Q: The target is acyl carrier protein from Pseudomonadota: MSTFMKSLVNRLSFAEKKQEPVEITEASIKLWLVQRMAKQLKIDPADVETDRSFDSYGLDSIVAVQVAGDLEKFLEQRLSPALLFEHRSIDELTRYLASELVTSEA

The starting nanobody, numbered sequentially, is: EVQLVESGGGVVQPGRSLRLSCAASGFTISDYNMHWVRQAPGKGLEWIGNIDDEGKIYYNPSLKSLVTISRDDSTNTLYLQMNSLRAEDTAIYYCARSDDDRGYRFYWGKGTLVTVSS

A: All structures and binding outcomes here are computed predictions, not laboratory measurements.

Q: What does the binder mutation F106V do?

A: F106, in CDR3, rests against target I62 and Q66. With valine, predicted affinity decreases sharply, so the starting design remains the parent. The candidate cannot be placed reliably on the target; valine is probably too short to replace the ring.

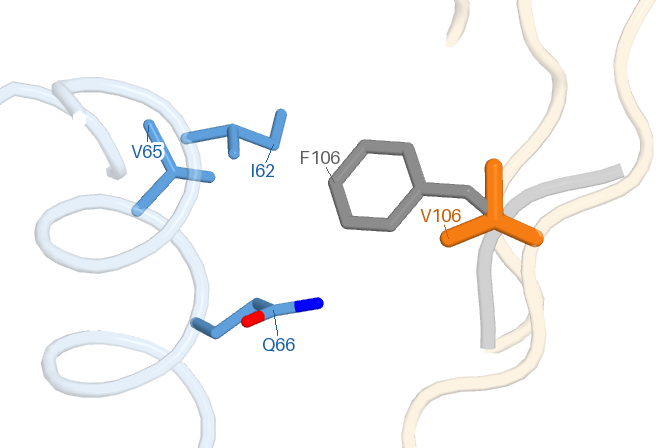
F106V overlaid on the parent's pose near target I62, V65 and Q66, with the old side chain gray, the new one orange and target residues blue. These views use one predicted model apiece and draw its polar contacts as dashes; a bond that most other predictions lack is treated as absent in the text.

Q: What about S98Q, Y104G and R105E in CDR3?

A: Of these, only Y104 steadily touches the target, at G69 and K73. Predicted affinity is much higher, and this becomes the parent. None of the new residues makes steady contact, but binder D101 now meets target K73, and binder R102 forms a salt bridge with target E72, despite nearing the positive R78. The loop may settle better, though no single mutation can be credited.

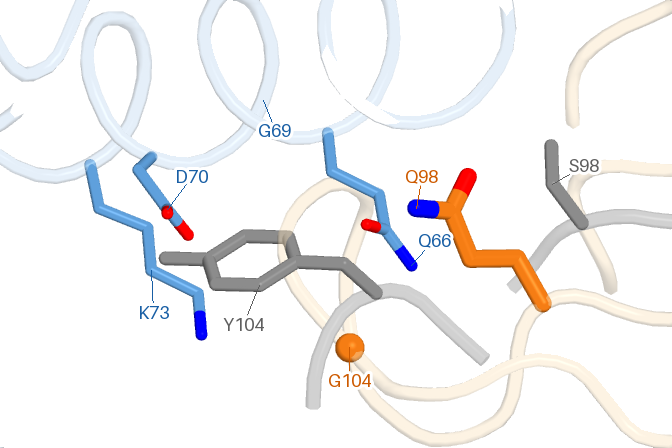
Y104G and S98Q beside target Q66, G69, D70 and K73.

Q: And E54D with R102Y?

A: E54, in CDR2, pairs with target R78, while R102 contacts target E72, R78 and the L79 backbone. The modelled interaction gets weaker. The shorter D54 hardly reaches R78, Y102 lies against target K73 and E76, and binder D101 loses K73. Lost charge pairing is a likely cause.

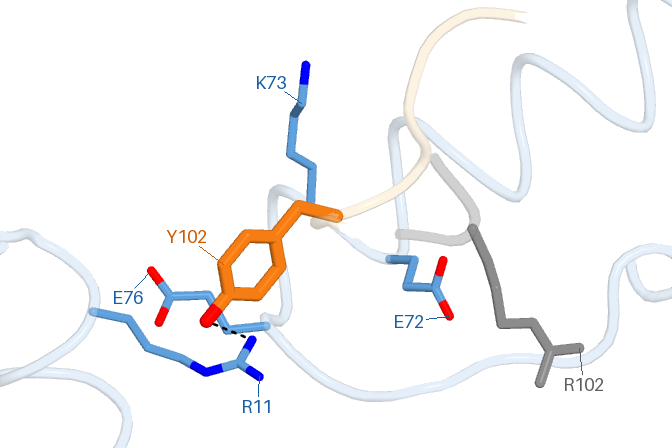
R102Y near target E72, K73 and E76, with the parent overlaid on the new pose.

Q: How do D52G, Y58I and G103D fare?

A: In CDR2, D52 pairs with target R78 and Y58 covers target S80 and P81; G103 grazes the target helix around D70. This candidate is predicted to bind more weakly. I58 keeps P81 and binder L45 gains a backbone hydrogen bond to target D60, but the salt bridges from binder positions 52 and 102 disappear. D103 also sits near D70, which may repel it.

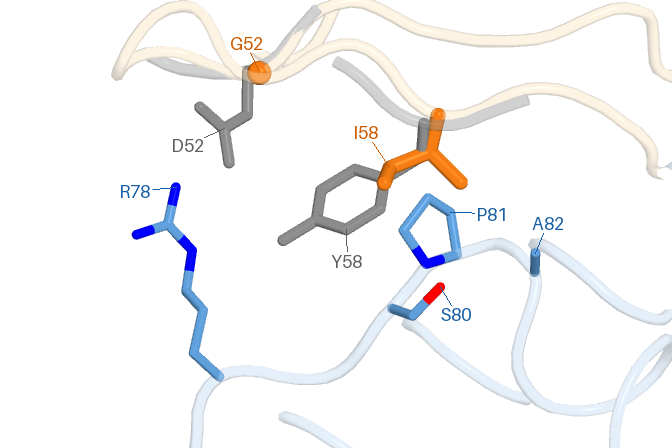
Y58I and D52G beside target R78, S80 and P81.

Q: Suppose Y58I comes with D100S instead?

A: Y58 lies on target S80 and P81, and D100, in CDR3, has no steady partner. Predicted affinity increases, making this the parent. I58 touches P81 and S100 stays free. The backbones of binder L45 and G104 gain hydrogen bonds to target D60 and D70, respectively, perhaps outweighing the salt bridges that binder D101 and R102 lose.

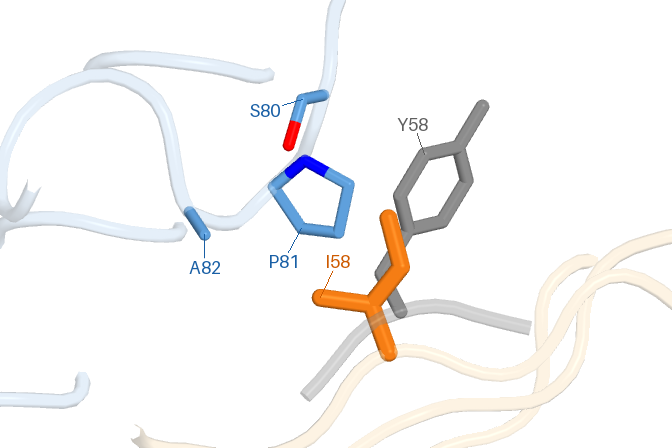
Y58I beside target S80, P81 and A82.

Q: What happens with I58L, G104S and F106Y?

A: I58 contacts target P81, the G104 backbone bonds to target Q66 and D70, and F106 leans on target I62. Predicted affinity is far lower. L58 retains P81 and S104 still bonds to D70, but Y106 leaves I62. That hydrophobic loss may matter, although the mutations are not separated here.

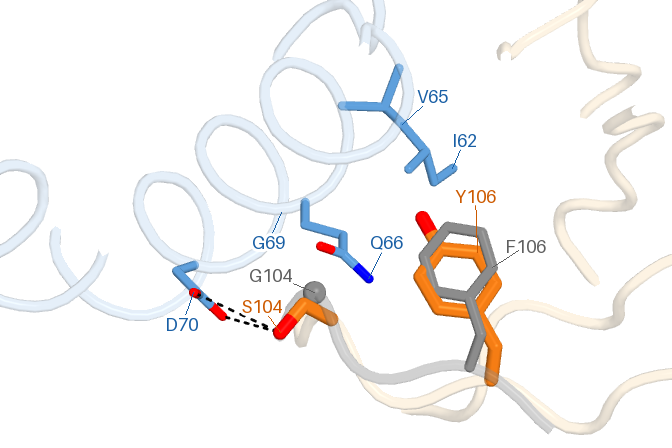
G104S and F106Y near target I62, Q66 and D70.

Q: What about R102W alone?

A: R102 now only brushes target K73. The mutation is predicted to be harmful. Tryptophan makes the same marginal contact, so the contacts do not explain the result.

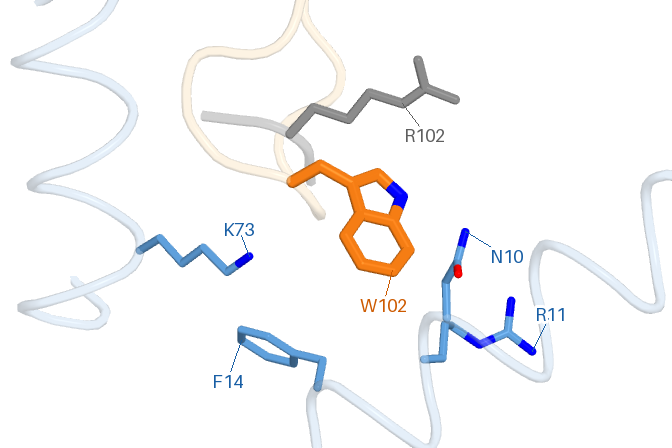
R102W near target N10, R11, F14 and K73.

Q: And D101G with G103F?

A: Both CDR3 residues skim target K73, and G103 also grazes G69 and D70. The modelled interaction gets much weaker. G101 lightly meets target E72 and F103 rests on K73, while binder G104 loses both backbone hydrogen bonds. A bulky neighbor may displace that backbone.

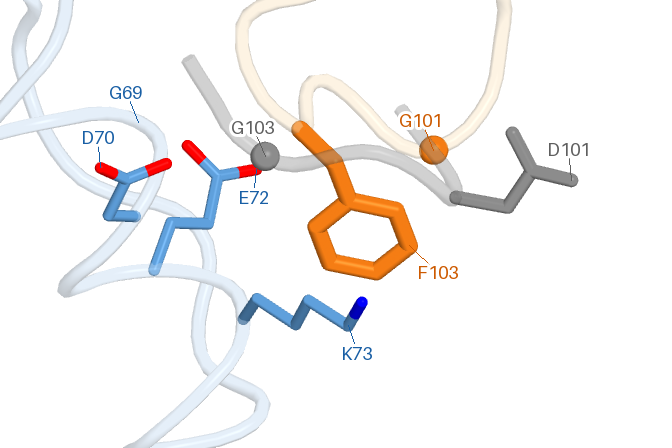
G103F and D101G beside target G69, D70, E72 and K73.

Q: What does F106Y do by itself?

A: F106 sits against target I62. Adding the hydroxyl lowers predicted affinity greatly. Y106 contacts target Q66 instead, and binder W47 gains contact with target S61. The hydrophobic I62 seems to suit a wholly nonpolar ring.

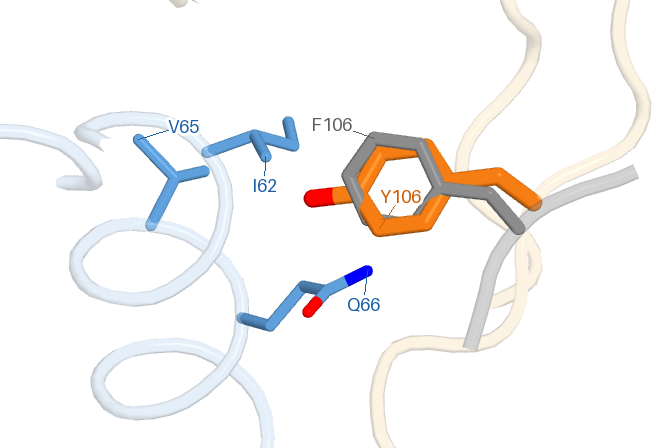
F106Y beside target I62, V65 and Q66.

Q: How about D101E, G103A and F106I together?

A: D101 and G103 make glancing contacts around target K73, and F106 covers target I62. This candidate is predicted to bind far more weakly. No reliable binding arrangement emerges, as with F106V, which suggests the missing ring contributes without clearing the other mutations.

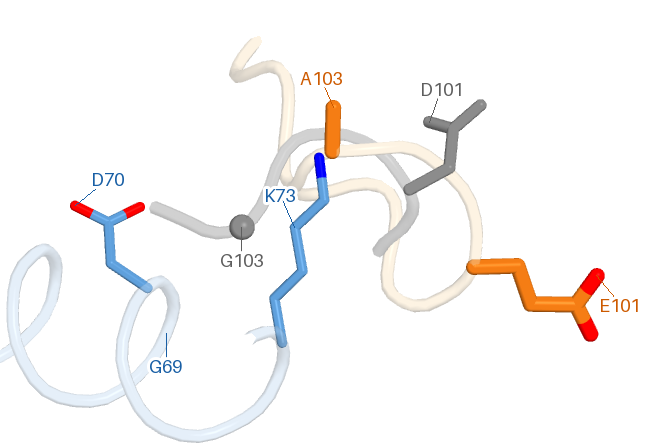
G103A and D101E overlaid on the parent's pose near target G69, D70 and K73.

Q: What follows from D52T, E54R and G104Y?

A: D52 grazes target R78, E54 pairs with it, and G104 bonds to target Q66 and D70. Predicted affinity decreases steeply. Y104 reaches target V65, G69 and P81, but T52 and R54 find no steady partner, binder D53 loses R78, and binder L45 loses its bond to D60. Charge reversal near R78 and bulk against the helix could both contribute.

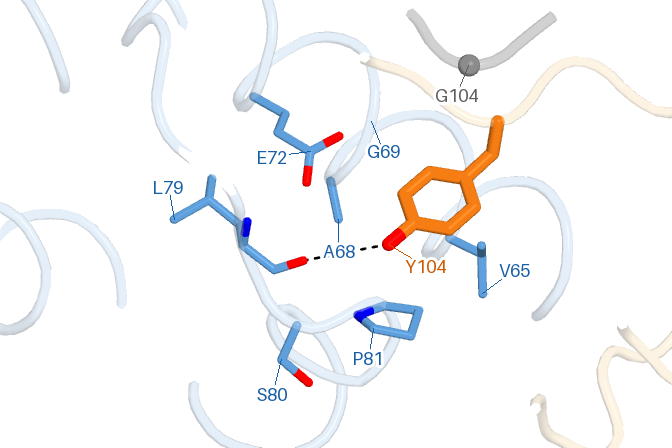
G104Y among target V65, G69 and P81.

Q: And D52G, Q98P and R102K?

A: The old residues only lightly touch target R78, G69 and K73, respectively. Predicted affinity is lower. K102 still skims K73, while G52 and P98 make no steady contact. These small differences explain little; glycine and proline might alter loop shape.

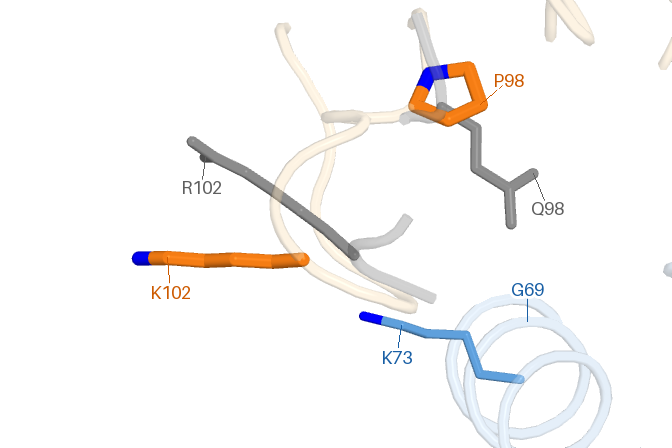
R102K and Q98P near target G69 and K73.

Q: What about D53E, D101G and G104R?

A: D53, in CDR2, pairs with target R78, D101 brushes target K73, and G104 bonds to target Q66 and D70. The combination is predicted to be very harmful. E53 keeps the salt bridge, but neighboring E54 loses its own. G101 has no steady contact, and R104 lies against target G69 without the backbone bonds, suggesting that side chains fit poorly here.

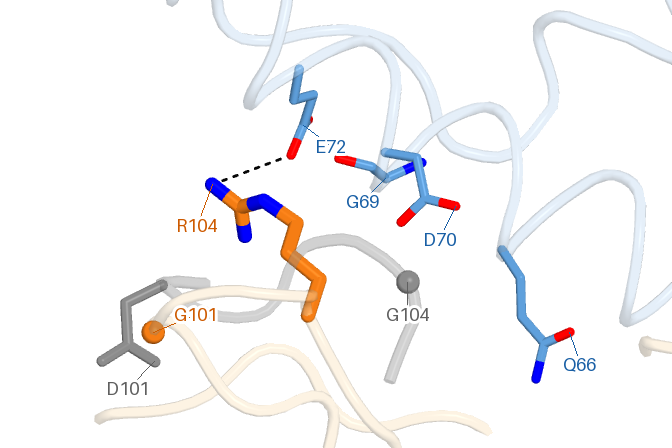
G104R and D101G beside target Q66, G69, D70 and E72.

Q: How do N50V and D53W fare in CDR2?

A: N50 just reaches target P81, and D53 has its salt bridge to target R78. The modelled interaction gets far weaker. V50 and W53 settle against those same partners, but binder E54 loses R78 and binder G104 loses its bond to Q66. Either mutation might disturb the fit.

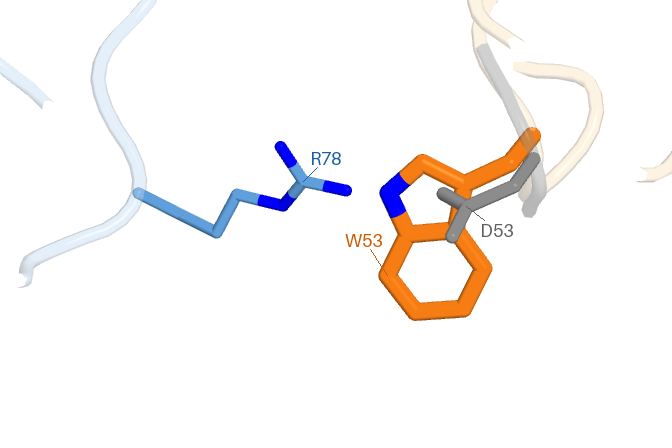
D53W beside target R78.

Q: And D53Y alone?

A: This removes the aspartate that pairs with target R78. The candidate is predicted to bind more tightly and becomes the parent. Y53 both lies against R78 and hydrogen bonds to it, and binder E54 keeps its salt bridge, though binder G104 loses its bond to Q66. Tyrosine probably offers the arginine an aromatic surface while nearby acids still balance its charge.

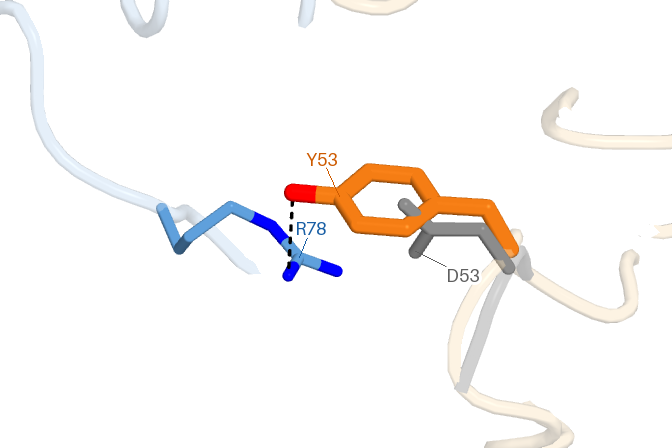
D53Y beside target R78.

Q: What does I58Y, restoring the starting residue, do?

A: I58 rests on target P81. Predicted affinity decreases greatly. Y58 touches both S80 and P81, so lost contact at this position is no explanation; the larger ring may hinder how the rest of the binder sits.

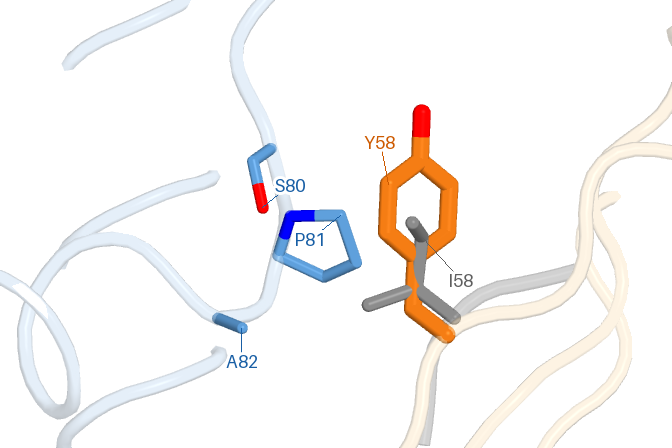
I58Y beside target S80, P81 and A82.

Q: Which candidate ranks highest overall?

A: The one carrying D53Y, Y58I, S98Q, D100S, Y104G and R105E, whose predicted affinity is far higher than the starting design's: EVQLVESGGGVVQPGRSLRLSCAASGFTISDYNMHWVRQAPGKGLEWIGNIDYEGKIIYNPSLKSLVTISRDDSTNTLYLQMNSLRAEDTAIYYCARQDSDRGGEFYWGKGTLVTVSS

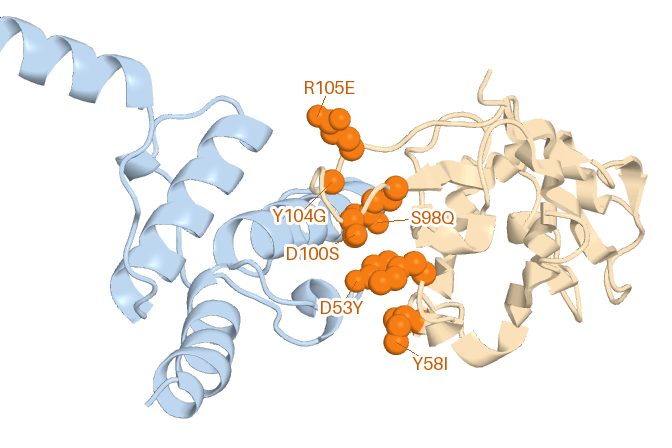
The final complex, with the target pale blue, the binder pale orange and side chains that differ from the start as orange spheres.

Q: What does this target want from a binder?

A: The predictions favor hydrophobic cover for target I62, V65, P81 and F85, supplied by framework L45, W47, P61 and W108 together with I58 and F106. Isoleucine is preferred to tyrosine at binder position 58, and phenylalanine to valine or tyrosine at 106. Backbone hydrogen bonds link binder L45 and W47 to target D60 and S61, and binder G104 to target D70. Around target R78, they favor a tyrosine at binder position 53 between the acids D52 and E54.

They disfavor replacing F106 and, with less certainty because those mutations come in groups, removing those acids or adding side chains at binder G103 and G104.